Designing a small binder for an archaeal DUF2284 protein

A phenylalanine sits on a helix of the DUF2284 domain-containing protein from Archaea, a greasy ring among charged neighbors. This protein is our target, and a 64-residue minibinder covers the ring with a strand, a loop and a helix. All structures and binding outcomes here come from computation, not measurement.

The target sequence: MRRELREEIDKLSSLARERGAEARQIAANDVVVAEWVRFKCRFGCKGYGKHMSCPPYAPAPADTRRLLTEYSTGLLLRFEGVPGHPDLKPEDIPLDFHPFLRDLILWVSSTVHFLEKTAFYDDFPKAFGFGAYPCIYCEHQHCVAEEYEGIVDESIRRLCRHMGLVRPSMEAAGIDVFSTAQNAGWDLHVIPCRDLEYGKIVHGNVVSIALVLIE

The starting binder: MTVTYLKPEDDPDSDASAEIIKDDDGNFYLILEKGFLIPVFDLDGTDEEVEATARRALARLAAR

Here is the predicted structure of the unmutated complex.
Amino acid sequence: MRRELREEIDKLSSLARERGAEARQIAANDVVVAEWVRFKCRFGCKGYGKHMSCPPYAPAPADTRRLLTEYSTGLLLRFEGVPGHPDLKPEDIPLDFHPFLRDLILWVSSTVHFLEKTAFYDDFPKAFGFGAYPCIYCEHQHCVAEEYEGIVDESIRRLCRHMGLVRPSMEAAGIDVFSTAQNAGWDLHVIPCRDLEYGKIVHGNVVSIALVLIE
Amino acid sequence: MTVTYLKPEDDPDSDASAEIIKDDDGNFYLILEKGFLIPVFDLDGTDEEVEATARRALARLAAR
Repeated sequence: MRRELREEIDKLSSLARERGAEARQIAANDVVVAEWVRFKCRFGCKGYGKHMSCPPYAPAPADTRRLLTEYSTGLLLRFEGVPGHPDLKPEDIPLDFHPFLRDLILWVSSTVHFLEKTAFYDDFPKAFGFGAYPCIYCEHQHCVAEEYEGIVDESIRRLCRHMGLVRPSMEAAGIDVFSTAQNAGWDLHVIPCRDLEYGKIVHGNVVSIALVLIE
Repeated sequence: MTVTYLKPEDDPDSDASAEIIKDDDGNFYLILEKGFLIPVFDLDGTDEEVEATARRALARLAAR
């Protein structure tokens, strides 16, 4: 890794930790892209087609793979817990609760944006951030994506009311968050579907993972 | 809204380009392209500072 890039990774890592995130350098080759991740979004995700940050407007897995070939490294970010709710566990979260998670979603997205923009002004103009959640910046308005019925056109990003802020989540771009975090040496305790089948309560903190590619 | 289109001065055939958007409220956005989608960045500064930032980023993007 070049000296300037190593120094930038160290700087961004410190800035992420000041904002309450854990940070680890990850090789771009250790970012796992899988087609099935987007397949789950198409058939299981209620946000599909409703946000500029979501499929089909988010990069396809093939495009994400091509993007990754232009980077040697990135910064993987881990956000533990929900701001303002230190005792909140995943099992206590309502299925339709966006306002309850608003501060978490903004903590993740604002941290990614801050690091990306810091890298940009530090002469890394290819900085490219991935969040953990669908976009919520149009909180009181429907996203312009809902007017386009999944038609992907490069000009529609100029119609986004928050075009400088909107970024895909890792999963929306086809990144396997669990495998990628394992490659970075993080032990993510994902609750098995078996525990949900038996009605057991999920234990542990809420964990969100994000990524900033830097070159 | 005002749109300014930039190409690298040393390589007009470059696949790298920059587009500066100034909205009606005076906010600046930069779109960088090199063969495919690159994130839109919001920029700070005066008109002159923003153009200088965009040209620096474009030159860096066009270099390998």

The ring is the target's Phe120. Each mutant is made from, and compared with, the best binder so far, called the parent.

The first mutant changes binder leucine 30 to tryptophan and alanine 57 to isoleucine. Both original residues rest against target Phe120. According to the structural model, the pair greatly decreases binding, and no reliable bound arrangement emerges. Both replacements add bulk, so crowding around the ring is a plausible cause.

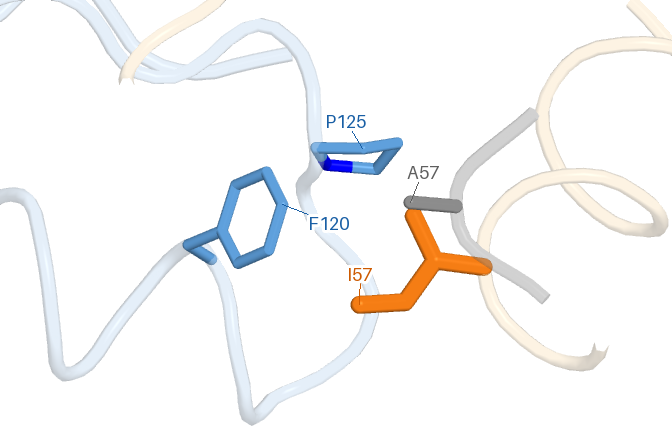
Alanine 57 to isoleucine near target Phe120 and Pro125, with the old side chain gray, the new one orange and target residues blue. Here and below, any dashes link polar atoms that lie close in one sampled model; the text follows the consensus of the predictions, so the two can differ.

Next, the binder loop takes aspartate 42 to serine and aspartate 44 to tyrosine. Both aspartates form salt bridges with target Lys117, and Asp42 also hydrogen bonds to target His113. The predicted verdict is unfavorable. Those interactions vanish, as does position 44's backbone hydrogen bond to target Tyr121. Tyr44 leans on the lysine, probably a poor substitute for charge pairing.

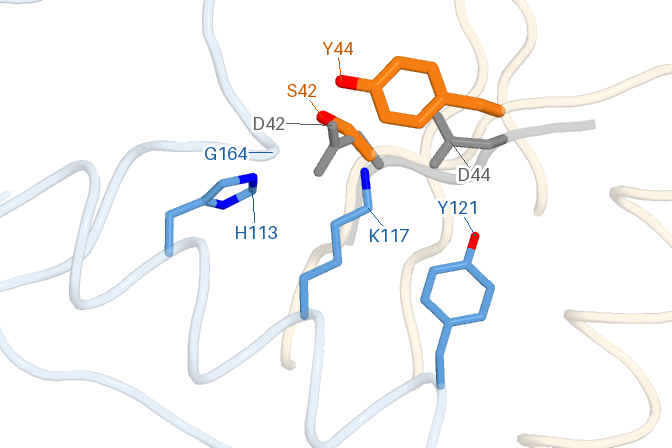
Aspartate 42 to serine and aspartate 44 to tyrosine, with target His113, Lys117 and Tyr121.

Another mutant combines aspartate 42 to asparagine with arginine 56 to lysine, replacing the salt bridge partners of target Lys117 and Asp123. Against the parent, it likely ties on binding. Asn42 keeps only a backbone hydrogen bond to Lys117, and Lys56 hardly reaches Asp123. Neither bridge seems essential, perhaps because binder Asp44 still pairs with Lys117.

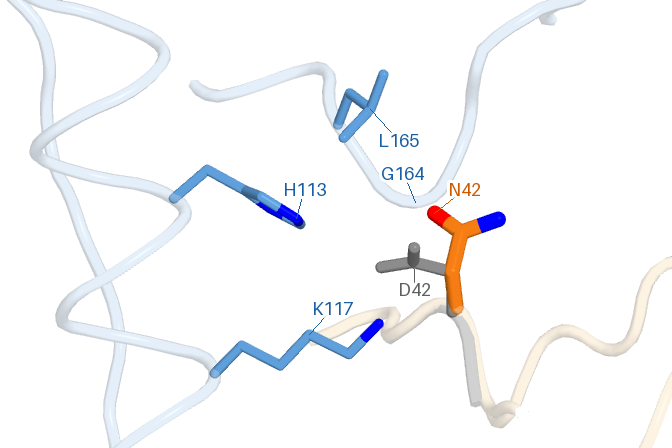
Aspartate 42 to asparagine, beside target His113 and Lys117.

Binder Leu37 only grazes target Phe128 and Arg157, while Leu43 lies against Phe120. If you change leucine 37 to tyrosine and leucine 43 to isoleucine, predicted binding stays put. Ile43 still meets the ring, and Tyr37 reaches target Leu67 and Lys126, hydrogen bonding to the latter's backbone. Binder Asp44 loses its bond to Tyr121, so gains and losses may cancel.

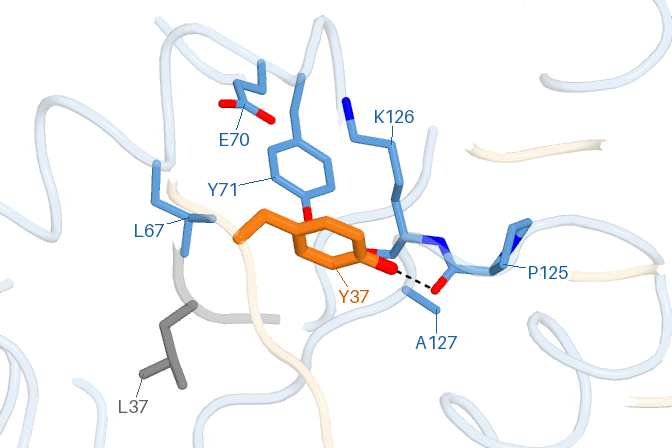
Leucine 37 to tyrosine near target Leu67 and Lys126, with the old binder laid onto the new pose.

Arginine 56 to glutamate reverses the binder charge facing target Asp123. If tested, this mutant should come out behind the parent. Glu56 finds no lasting contact, and Asp44's bond to Tyr121 again disappears. Since lysine is tolerated here, repulsion between acids is a likelier cause than the missing salt bridge.

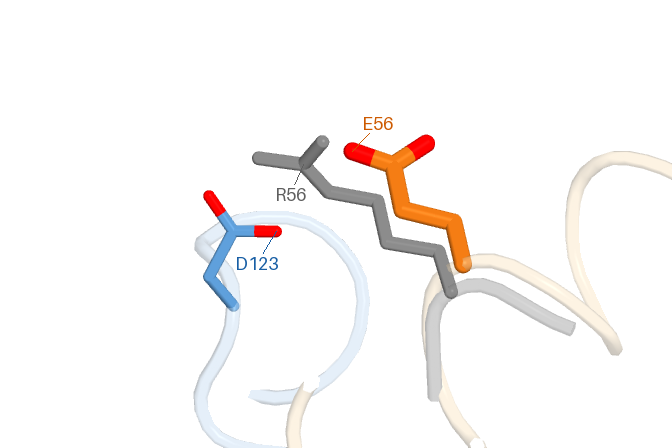
Arginine 56 to glutamate, opposite target Asp123.

Leucine 30 to glutamine and leucine 43 to glutamate both alter binder residues touching target Phe120. Owing to these replacements, the complex is predicted to weaken sharply, and the binder cannot be placed with confidence. Polar groups probably give up too much hydration against the ring, though either replacement could be responsible.

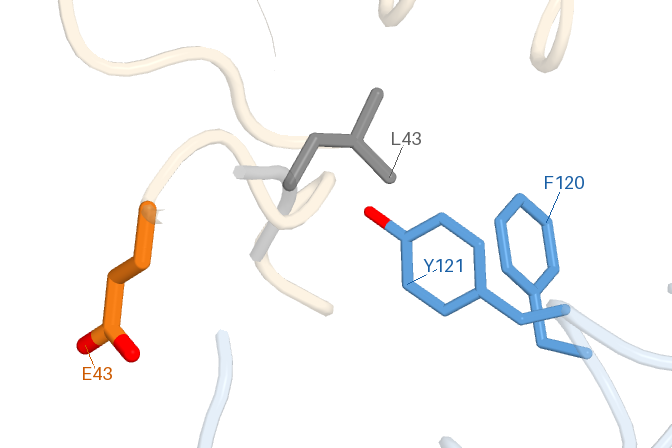
Leucine 43 to glutamate near target Phe120 and Tyr121, with the mutant laid onto the parent's pose.

Binder Phe41 nestles against target Glu116 and Phe120. The next mutant changes phenylalanine 41 to glutamate, along with leucine 43 to isoleucine beside the same ring. According to the model, binding decreases greatly, leaving no dependable pose. Ile43 is tolerated in an earlier mutant, so suspicion falls on Glu41, which removes an aromatic contact and brings an acid toward Glu116.

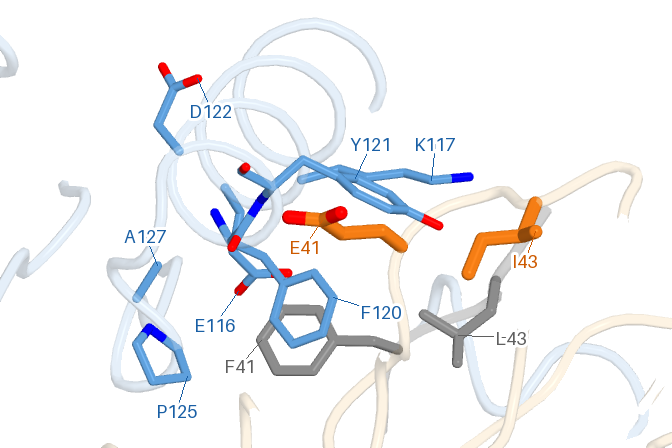
Phenylalanine 41 to glutamate and leucine 43 to isoleucine, overlaid on the parent's pose near target Glu116 and Phe120.

Isoleucine 31 to tyrosine and arginine 60 to tyrosine replace binder residues that touch target Arg158 and Pro125, respectively. The computed verdict is strongly unfavorable. The rigid rings may not fit, but without a trustworthy structure there are no contacts to explain the result.

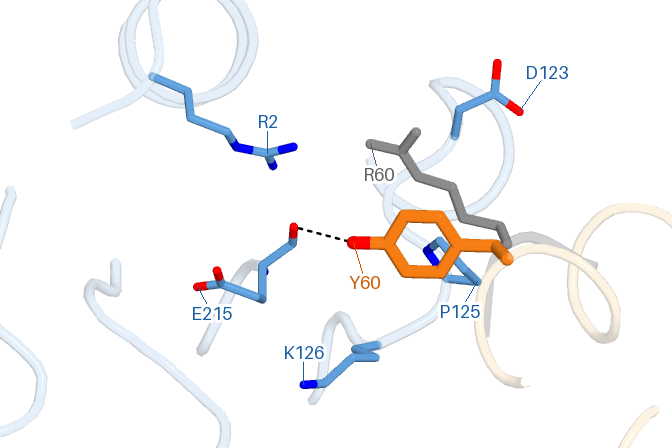
Arginine 60 to tyrosine, near target Asp123, Pro125 and Lys126.

Now come leucine 43 to valine, on target Phe120, and arginine 60 to histidine, on target Pro125. Against the parent, this mutant likely ties. Val43 keeps the ring contact and His60 touches Asp123 and Pro125, while binder Asp42 loses its bond to His113. A smaller hydrophobic residue seems adequate at position 43.

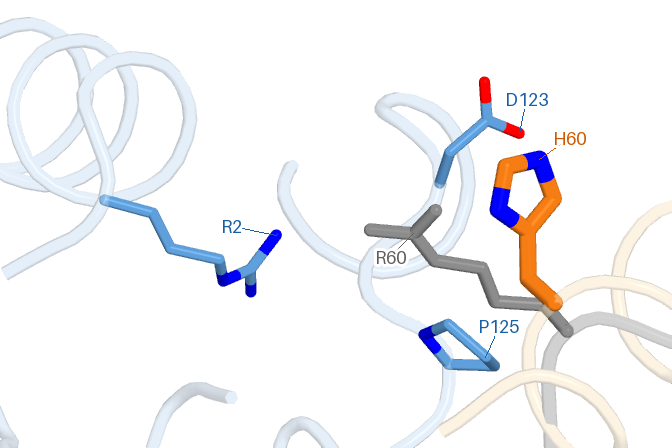
Arginine 60 to histidine, with target Arg2, Asp123 and Pro125.

Phenylalanine 41 to tyrosine adds a hydroxyl to the binder ring lying against target Glu116 and Phe120. If you make this replacement, predicted binding goes up, and the mutant becomes the parent. Tyr41 keeps those contacts and hydrogen bonds to the backbone of target Pro125 and Ala127, while binder Leu32 settles against Pro125. The hydroxyl likely satisfies backbone groups without sacrificing aromatic packing.

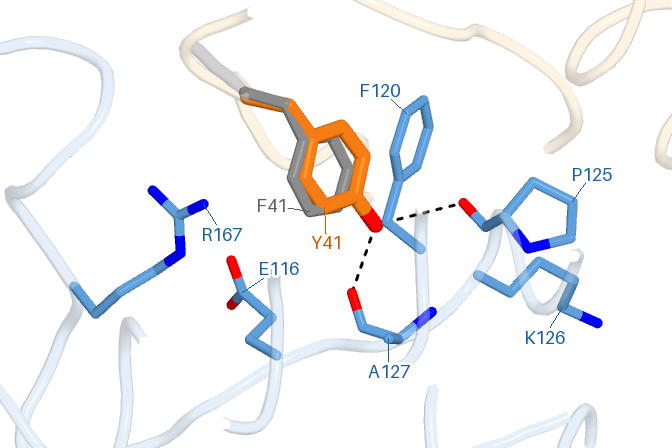
Phenylalanine 41 to tyrosine, among target Glu116, Phe120, Pro125 and Ala127.

In this parent, Leu37 has no persistent target contact, while Val40 touches target Met163 and makes a backbone hydrogen bond to Arg167. If leucine 37 to tyrosine and valine 40 to glutamine are tested together, they should come out behind. Gln40 keeps valine's contacts, Tyr37 leans on target Arg157, and binder Ile21 gains Met163. However, binder Ile38 loses its backbone hydrogen bond to Arg157, and Leu32 leaves Pro125, suggesting a less well seated loop.

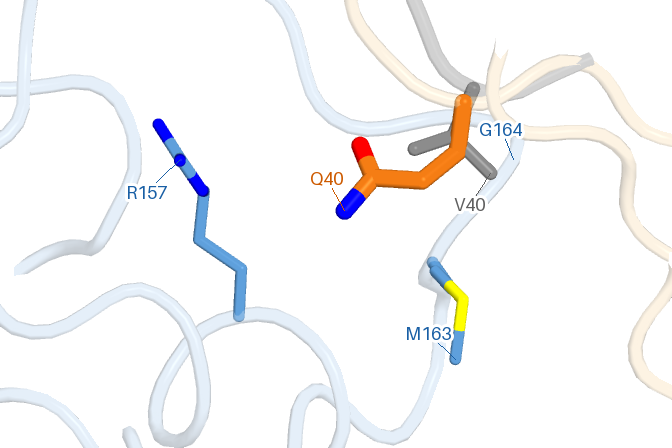
Valine 40 to glutamine, near target Arg157, Met163 and Gly164.

Leucine 37 to arginine changes that same unengaged binder position, and leucine 43 to lysine changes a partner of target Phe120. Owing to this pair, the modelled complex weakens severely, with no convincing pose. Charge at position 43 again looks costly, although Arg37 might also be repelled by nearby target arginines.

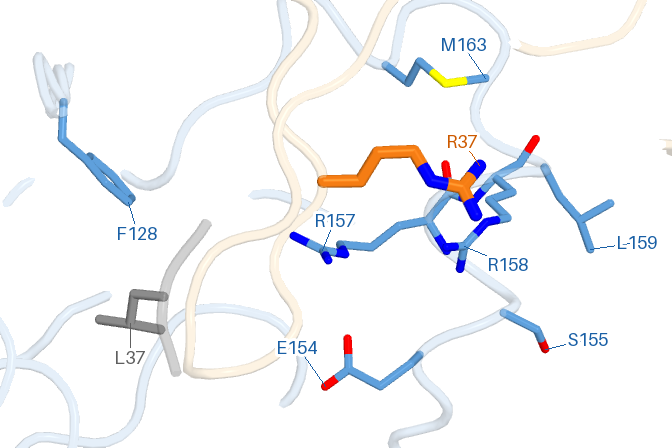
Leucine 37 to arginine, overlaid on the parent's pose near target Phe128, Arg157 and Arg158.

Isoleucine 38 to valine and valine 40 to isoleucine swap binder residues that make backbone hydrogen bonds to target Arg157 and Arg167. According to the model, the swap increases binding, and both replacements carry forward. Those bonds survive, and Ile40 touches Arg157 as well as Met163. Binder Tyr41 gains packing against Ala127, while Asp42 loses its backbone bond to Lys117. Isoleucine's extra carbon may fill space better, but Val38 could also contribute.

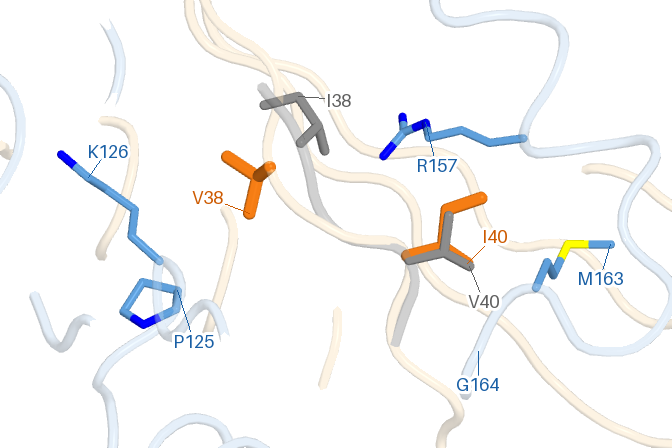
Isoleucine 38 to valine and valine 40 to isoleucine, with target Arg157 and Met163.

Isoleucine 40 to arginine then alters the binder side chain resting on target Arg157 and Met163. The predicted verdict is heavily unfavorable. Arg40 gains a salt bridge to target Glu154, but leaves Met163 and brings its positive charge close to Arg157. Binder Val38, Pro39 and Tyr41 all lose contacts. Repulsion and lost packing apparently outweigh the new bridge.

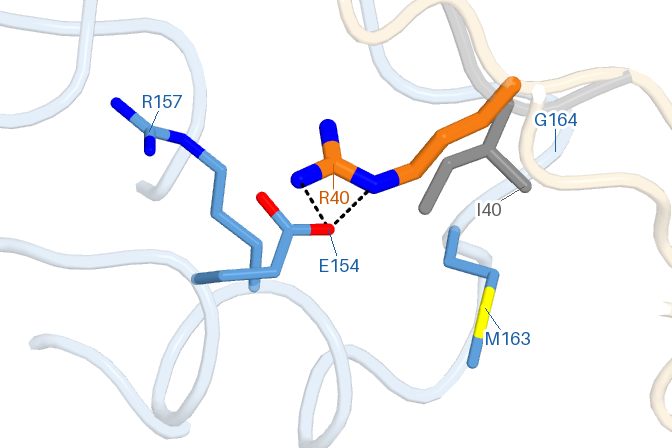
Isoleucine 40 to arginine, with target Glu154, Arg157 and Met163.

At the binder's C-terminal end, Leu61 touches target Lys126, while Arg64 bonds to the backbone of target Asp123 and Glu215, close to the like charge of Arg2. Against the parent, leucine 61 to phenylalanine with arginine 64 to glutamine likely wins, and both are kept. Phe61 spans Pro125 and Lys126, and Gln64 retains the Glu215 bond, though Tyr41's packing against Ala127 slips. Broader packing, relief from repulsion, or both could explain the gain.

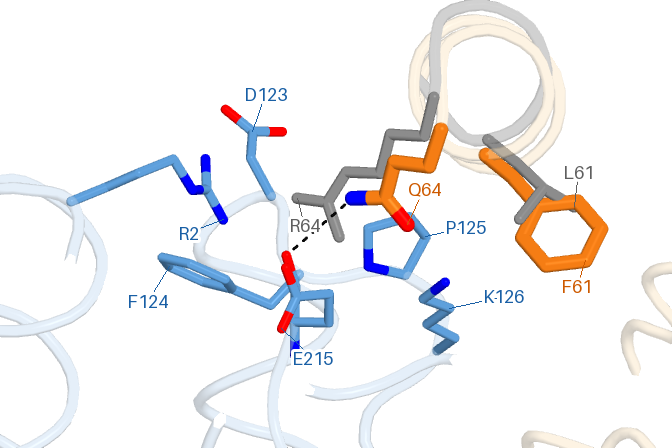
Leucine 61 to phenylalanine and arginine 64 to glutamine, near target Arg2, Pro125, Lys126 and Glu215.

That mutant is the best design overall, carrying Val38, Ile40, Tyr41, Phe61 and Gln64. It is predicted to bind far better than the starting binder, with a confidently modelled interface.

Its sequence: MTVTYLKPEDDPDSDASAEIIKDDDGNFYLILEKGFLVPIYDLDGTDEEVEATARRALARFAAQ

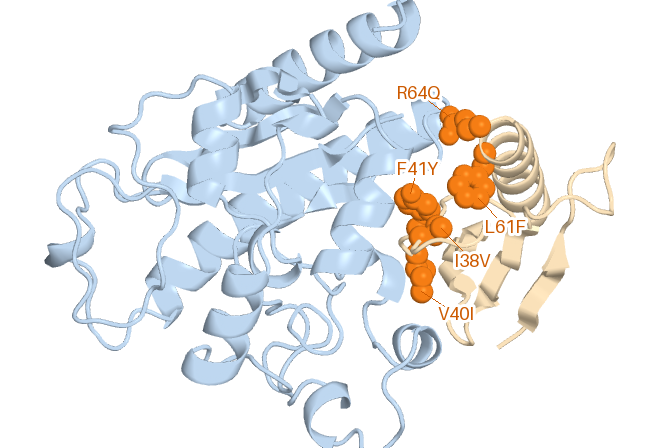
The final complex, with the target pale blue, the binder pale orange and side chains that differ from the start as orange spheres.

For this target, the predictions favor a close-fitting hydrophobic collar around Phe120, built from binder Leu30, Ala57, an aliphatic residue at 43 and an aromatic at 41. Tyrosine does best of those tried at 41, probably because it also bonds to the target's backbone. They also favor a loop that keeps its backbone bonds to target Arg157 and Arg167, with valine at 38 and isoleucine at 40.

Around that core, the predictions favor an acid facing target Lys117, a positive residue at binder position 56, and Phe61 together with neutral Gln64. They argue against enlarging positions 30 and 57 together, putting tyrosines at both 31 and 60, placing charges against Phe120, and bringing like charges up to target Asp123 or Arg157, even when a new salt bridge is on offer.